User: A tryptophan follows a proline in a histidine-bearing loop of my target, a cupin domain-containing protein from Mesoaciditogaceae. My binder is a nanobody.

Target: MSEVGSHENVIPEIIDDGKVARGVEKRVLIGPKNDAPNYIMRHFRIFSGGFTPDHSHPWEHEVYILKGSGTLKTSEGKKAFKAGDYVFVKPDEKHQFINDSKEALEFICVIPKYGQ

Starting nanobody: QVQLQESGGGLVQAGGSLTLSCAVSGLIDSIKVYGWFRQAPGKEREFVAAIYVIVDATYYTDSVKGRFTISRDNAKNTVFLQMNSLKPEDTAVYYCAAQDPSGISVKDYEEFYNYWGQGTQVTVSS

The two are predicted to dock like this:
Amino acid sequence: MSEVGSHENVIPEIIDDGKVARGVEKRVLIGPKNDAPNYIMRHFRIFSGGFTPDHSHPWEHEVYILKGSGTLKTSEGKKAFKAGDYVFVKPDEKHQFINDSKEALEFICVIPKYGQ
Amino acid sequence: QVQLQESGGGLVQAGGSLTLSCAVSGLIDSIKVYGWFRQAPGKEREFVAAIYVIVDATYYTDSVKGRFTISRDNAKNTVFLQMNSLKPEDTAVYYCAAQDPSGISVKDYEEFYNYWGQGTQVTVSS
């Protein structure tokens, strides 16, 4: 059966150890709870000054920026992004999403199911 | 609950080899990543190797690349660390660790591992 929901009704997981990640809310919008067979769709909100881990893993990220702006840090340098941009992170590419702005950053991130 | 038990540590001369084993038991179906960490006397515990369960992708700290191999035997629920060409610098207590699917998976930071063994001593003599 098809589903329509709001990210506002999904309880976020808070990711904020202060050292490796800061000010991150992760919402799994579509995944195991929906019996999704292939992909996991997550909504991220990163507060001002926040960041995701600077790490790598064997799966890719497919990202669309919904609100705000920030910087993608990789081993090849830093790239600014803003609302309306898409971001692709390859498998095993070291990466970090950084909110170096004064406003909240929000994006959709899709990963393969095995990356959940 | 997941339980991890290391074995296979001991004394070995430089240039020698050891295989560490980590027997895994309990509710293991949720485990995403297995890792090996080590702690030398007077130093912080450091990442050695990790293996992602579903895709068997392996990762190593630079100092052990080409010498150490992490692997799994699914039938025996065992994780291995094959250590070849051992050096005195490899002397440490070696810990097996496991990460379930909570939060963000970070393979090389110990803070993201939920389950730990007691450790096994590896001593490499010159």

How do they meet?

Expert: Every structure and outcome here is predicted, and none rests on a binding measurement. Numbering runs sequentially along each chain, with no antibody scheme. That tryptophan is the target's W59, and the binder's CDR2 lies against it and the neighbouring P58. CDR3 stretches from the target's E13, K19 and V20 to its P53, H55 and S56, while CDR1 touches the target's C-terminus.

User: Does E111N make the binder less effective?

Expert: Yes, it is predicted to be less effective. The binder's E111, in CDR3, forms a salt bridge with the target's K19, which neutral asparagine cannot do. Losing the charge may matter here, but the variant has no reliable pose to confirm it.

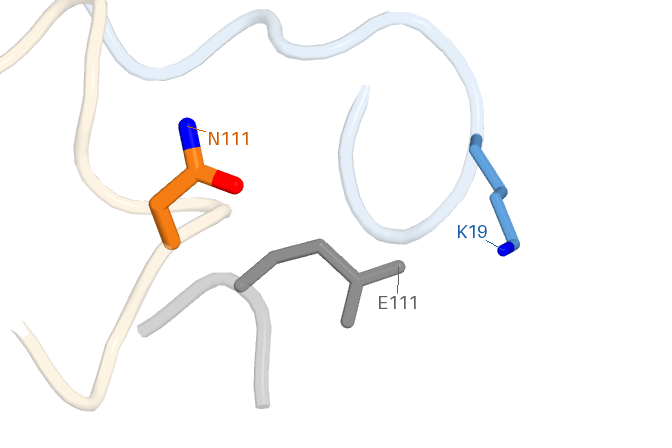
E111N beside target K19, overlaid on the earlier pose, with the old side chain gray, the new one orange and target residues blue. Each close-up shows one of several predicted models, with close polar atoms joined by dashes; some don't hold up in repeat predictions, and the text doesn't count them.

User: Does it bind better with Y52D, V55N, Y59W and K107R?

Expert: No, the prediction is worse, and the pose is uncertain. The binder's Y52, V55 and Y59 all rest on the target's P58, and its K107 hydrogen-bonds to the target's S56. Polar replacements at 52 and 55 may suit a proline ring poorly, though no single mutation can be blamed.

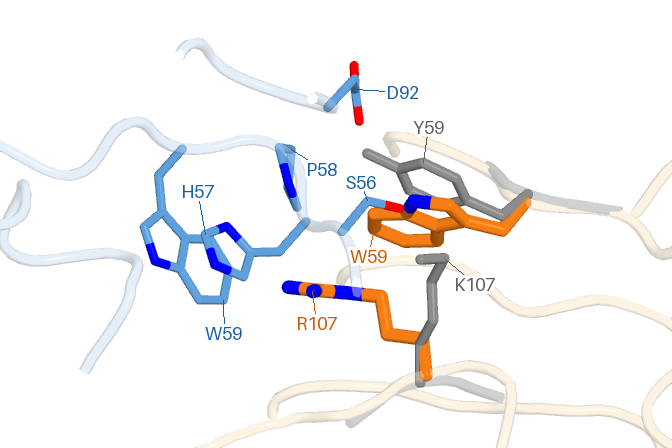
Y59W and K107R, overlaid on the earlier pose, with target S56, H57, P58, W59 and D92.

User: What do K32D, Y59F and F112T do to the interaction?

Expert: They loosen it, by prediction. The binder's K32 hydrogen-bonds to the backbone of the target's G115 and Q116, its Y59 hydrogen-bonds to the target's D92, and its F112 covers the target's V20. The mutations reverse a charge, remove a hydroxyl and shrink a hydrophobic group. Any could contribute, and no dependable pose emerges.

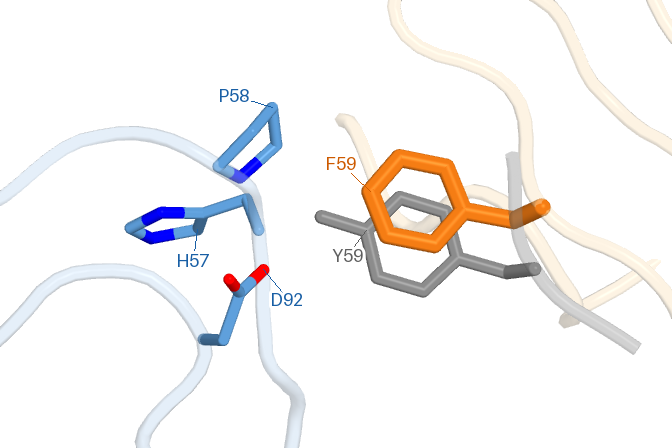
Y59F with target H57, P58 and D92.

User: Do Y52V, V55I and Y59S make a better binder?

Expert: No, a worse one is expected, with no clear placement. V55I is conservative, but the other mutations strip CDR2 of the aromatic rings lying against the target's P58 and W59. Proline packs well against such rings, so their loss is a plausible cause.

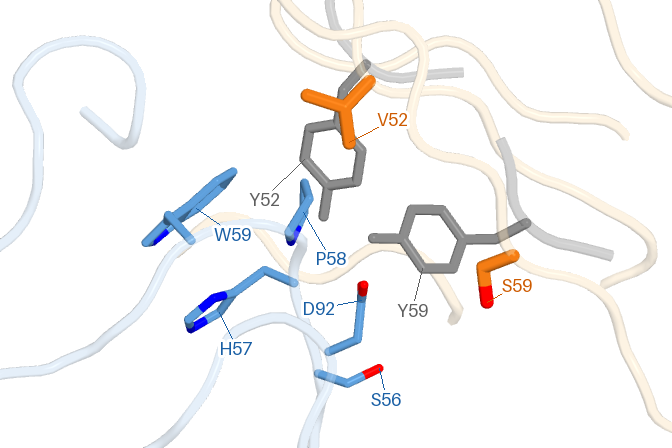
Y52V and Y59S with target S56, H57, P58, W59 and D92.

User: Suppose Y59D, G103Y and S105T go in. What happens?

Expert: Binding would probably weaken. The binder's G103 and S105 use their backbones for hydrogen bonds, G103 to the target's E13 and K26, and S105 to its H55. Added bulk could disturb that fit, and Y59D puts an acid near the target's acidic D92. Without a trustworthy pose, these remain inferences.

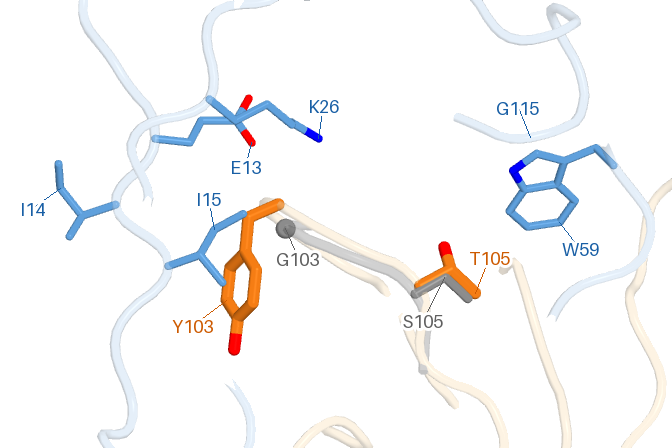
G103Y and S105T with target E13, I14, I15, K26, W59 and G115.

User: Could P101L, S105F, E111D and F112V cost it some grip?

Expert: Yes, the modelled grip loosens. These CDR3 mutations replace a proline that grazes the target's Q116, enlarge the residue by its H55, shorten the acid reaching its K19 and reduce the cover on its V20. The pose is unresolved, and their effects cannot be separated.

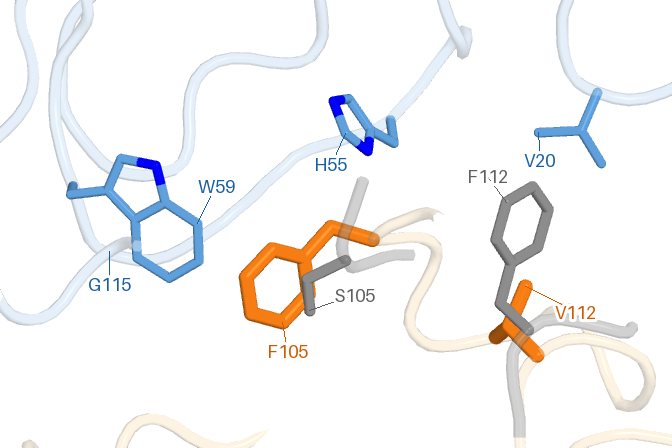
S105F and F112V with target V20, H55, W59 and G115.

User: Do I104F, E110P and F112Q render it less effective?

Expert: No, more effective in the prediction, and this becomes the running best. The binder's I104 touches the target's I15 and P53, whereas F104 also reaches A21, V24, F44 and T52. Filling this largely hydrophobic pocket is the likeliest explanation, although the mutations arrive together. Binder position 110 has no lasting contact either way, Q112 only brushes the target's D17 and V20, and the binder's S105 loses its hydrogen bond.

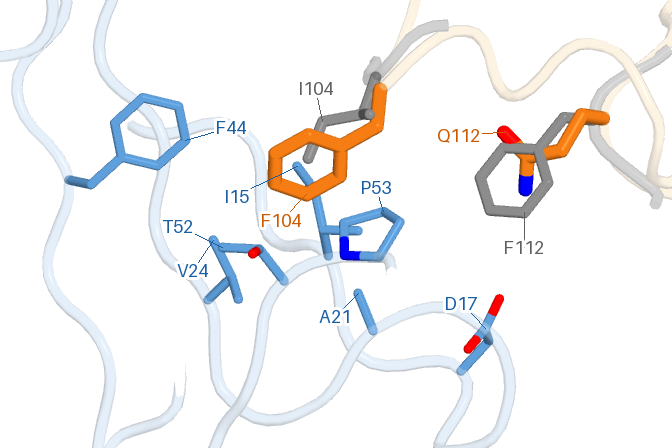
I104F and F112Q with target I15, D17, A21, V24, F44, T52 and P53.

User: Is binding better with Y52F?

Expert: No, it is computed to be worse. The new ring still lies on the target's P58 and W59 and adds H57, while the binder's Q112 settles against the target's V20. The contacts don't explain the decline, but this lone mutation suggests the tyrosine hydroxyl is worth keeping.

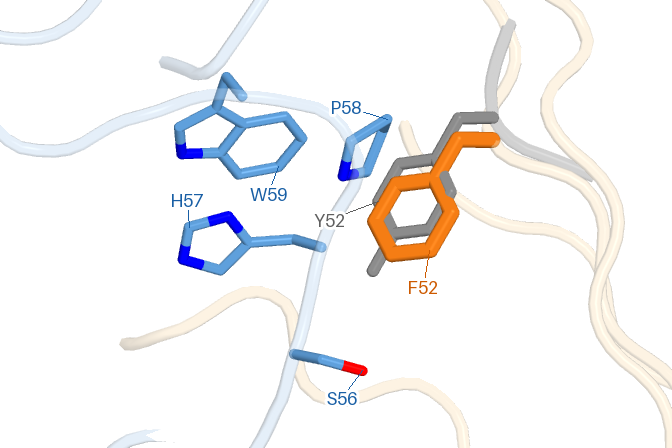
Y52F with target S56, H57, P58 and W59.

User: Say what V55Y, Y59V and G103L do to the interaction.

Expert: The predicted interaction loosens greatly, leaving no credible pose. The binder's small V55, between the target's P58 and Y114, becomes bulky, while its Y59 loses the ring and hydroxyl facing the target's P58 and D92. Leucine may also crowd the binder's backbone at 103.

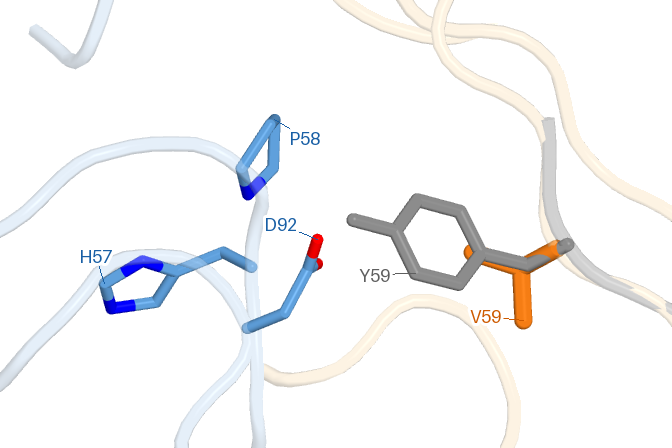
Y59V, overlaid on the earlier pose, with target H57, P58 and D92.

User: Does E111G make it a better binder?

Expert: No, it is predicted to be about the same, so the running best stays. The salt bridge to the target's K19 disappears, and the binder's S105 regains its backbone hydrogen bond to the target's H55. The bridge looks dispensable in this design, so charge alone may not explain E111N, which is a mutation of the starting sequence.

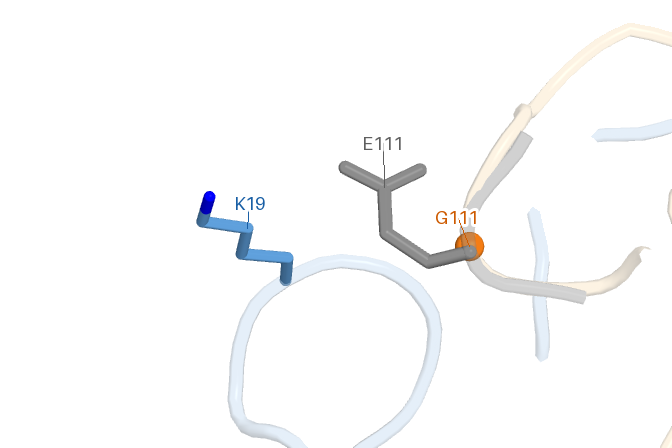
E111G with target K19.

User: What would happen with F104Y, Y109N and E111L?

Expert: Binding would likely weaken sharply, and the pose becomes unreliable. F104Y brings a hydroxyl into the hydrophobic pocket, where it may find no partner. Y109N removes a ring from the target's K19 and V20, and E111L gives up the salt bridge. Given E111G, the aromatic positions are the stronger suspects.

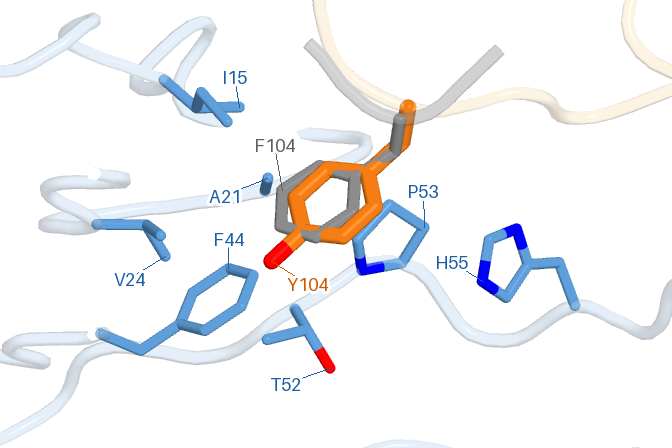
F104Y with target I15, A21, V24, F44, T52, P53 and H55.

User: Could Y109D alone cost some grip?

Expert: Yes, the grip is expected to loosen. Tyrosine lies across the target's K19 and V20, while aspartate only skims V20 and forms no salt bridge with the lysine. The binder's F104 and S105 gain contact with the target's H55, apparently too little to replace the broad ring.

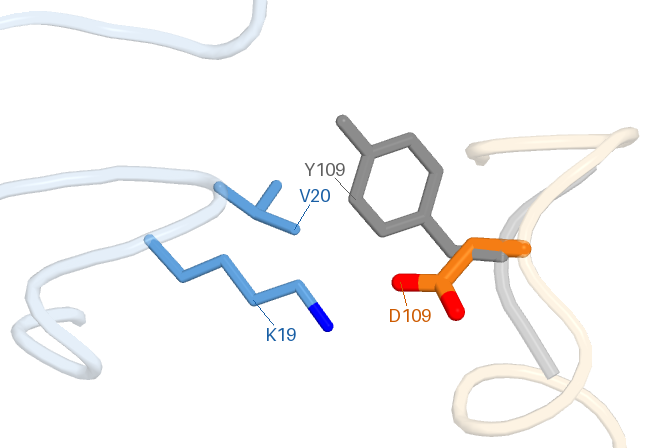
Y109D with target K19 and V20.

User: Does K107R by itself make the binder less effective?

Expert: No, it is predicted to be more effective, and it joins the running best. Both residues hydrogen-bond to the target's S56, including its backbone. Arginine's flat guanidinium group may offer better geometry, though the contacts show no difference. A helpful mutation can thus hide in a losing combination, as this one may in the second step.

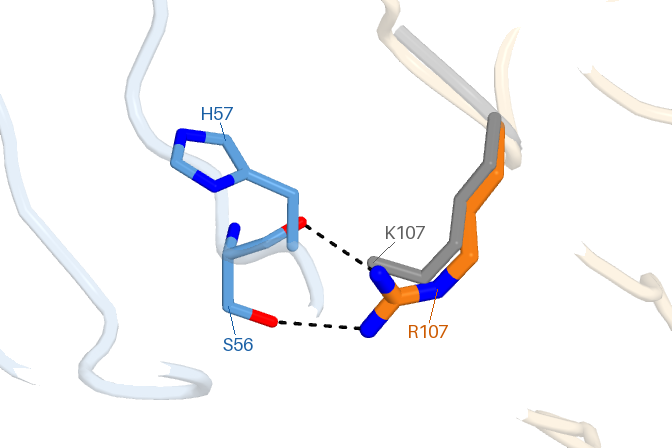
K107R with target S56 and H57.

User: Does it bind better with A57G, P101D, S105N and V106I?

Expert: No, the prediction is far worse, with no convincing pose. A57G removes a methyl group from against the target's P58, and V106I adds bulk against its P53 and H55. The binder's P101 and S105 touch the target only lightly, so replacing them might act through CDR3's shape. The cause is not isolated.

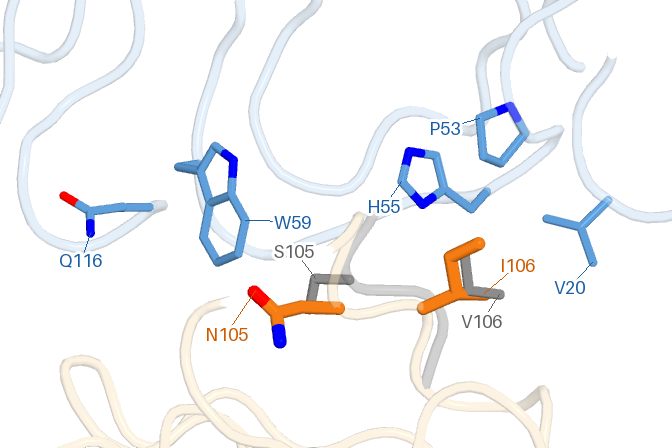
V106I and S105N with target V20, P53, H55, W59 and Q116.

User: What does S102T do to the interaction?

Expert: Nothing notable; the modelled interaction holds, and the mutation is not kept at this step. Serine and threonine both just graze the target's E13, so the extra methyl seems to have little to act on.

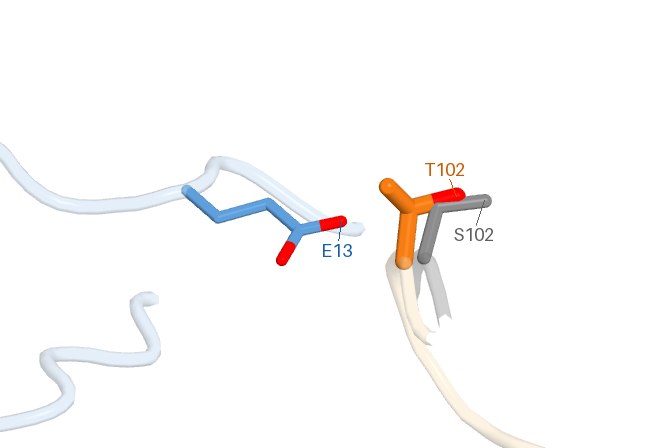
S102T with target E13.

User: Do K32L, V33I, I54N and S102T together make a better binder?

Expert: Yes, by prediction they do, and all enter the running best. In CDR1, L32 gives up lysine's hydrogen bonds to the target's C-terminus and lightly meets its W59 and Y114, while I33 has no stable contact. The binder's N54 still rests on the target's Y114, its T102 still grazes the target's E13, and its Y52 gains the target's H57. Leucine may suit these aromatic surroundings, but the contacts do not clearly account for the gain.

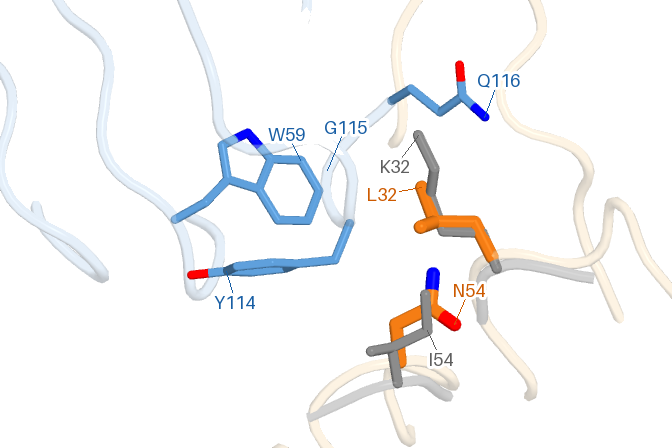
K32L and I54N with target W59, Y114, G115 and Q116.

User: Suppose Y34V, D100R and S105P are introduced. What then?

Expert: Binding would likely improve, and all are carried forward. The binder's S105 only brushes the target's H55, whereas P105 makes a backbone hydrogen bond to it. Proline may hold CDR3 in a suitable shape, which the threonine, phenylalanine and asparagine in earlier combinations would not enforce. Binder positions 34 and 100 have no persistent target contact before or after, but could contribute indirectly.

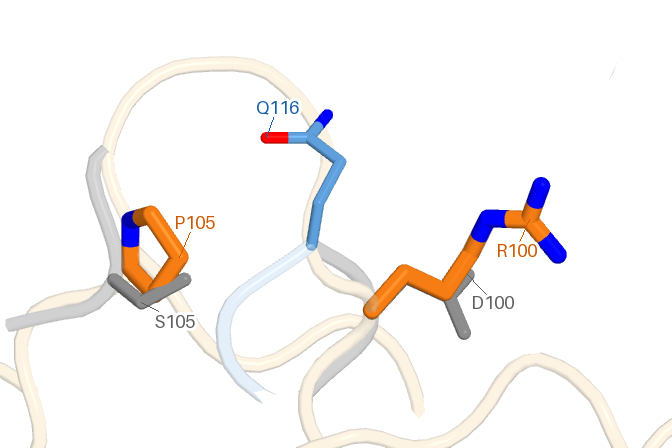
S105P and D100R with target Q116.

User: Could Y52F, Y59P, P101A and G103K cost some grip?

Expert: Yes, the computed grip loosens greatly, and no firm pose remains. Y52F is already unfavorable alone. Y59P removes the ring and hydroxyl that meet the target's P58 and D92, P101A alters a residue resting on its Q116, and G103K adds a long side chain where the backbone meets its E13 and K26.

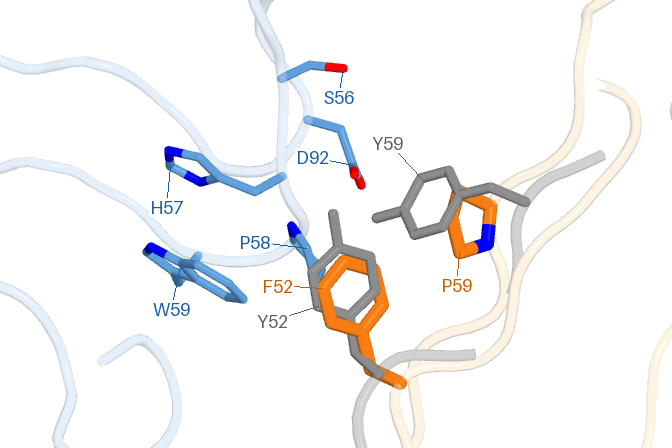
Y52F and Y59P with target S56, H57, P58, W59 and D92.

User: Which design comes out best overall?

Expert: The one carrying K32L, V33I, Y34V, I54N, D100R, S102T, I104F, S105P, K107R, E110P and F112Q. It is predicted to bind far better than the start, with moderate confidence in its interface.

Final nanobody: QVQLQESGGGLVQAGGSLTLSCAVSGLIDSILIVGWFRQAPGKEREFVAAIYVNVDATYYTDSVKGRFTISRDNAKNTVFLQMNSLKPEDTAVYYCAAQRPTGFPVRDYPEQYNYWGQGTQVTVSS

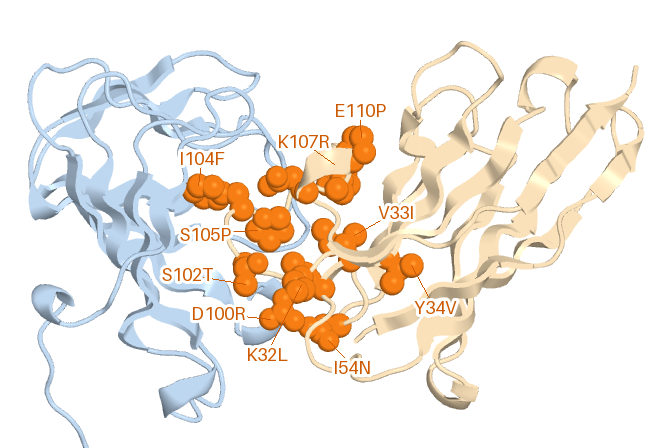
The whole final complex, with the target pale blue, the binder pale orange and side chains that differ from the start as orange spheres.

User: So what does this target want from a binder?

Expert: The predictions favor phenylalanine at binder position 104, filling the pocket around the target's I15, V24, F44 and P53. Nearby they favor the binder's G103 and P105 for backbone hydrogen bonds, V106 against the target's P53, R107 at its S56, and Y109 over its V20. In CDR2, they favor tyrosines at 52 and 59 with small V55 and A57 around the target's P58, and Y59 bonding to the target's D92.

The clearest things to avoid are losing the hydroxyl at binder position 52 and trading the ring at 109 for an acid. Every variant replacing the binder's Y59 or G103 also fares worse, though always alongside other mutations. The salt bridge to the target's K19 and lysine's hydrogen bonds to its C-terminus appear optional, so the predictions favor close packing and a well-placed CDR3 backbone over preserving every polar contact.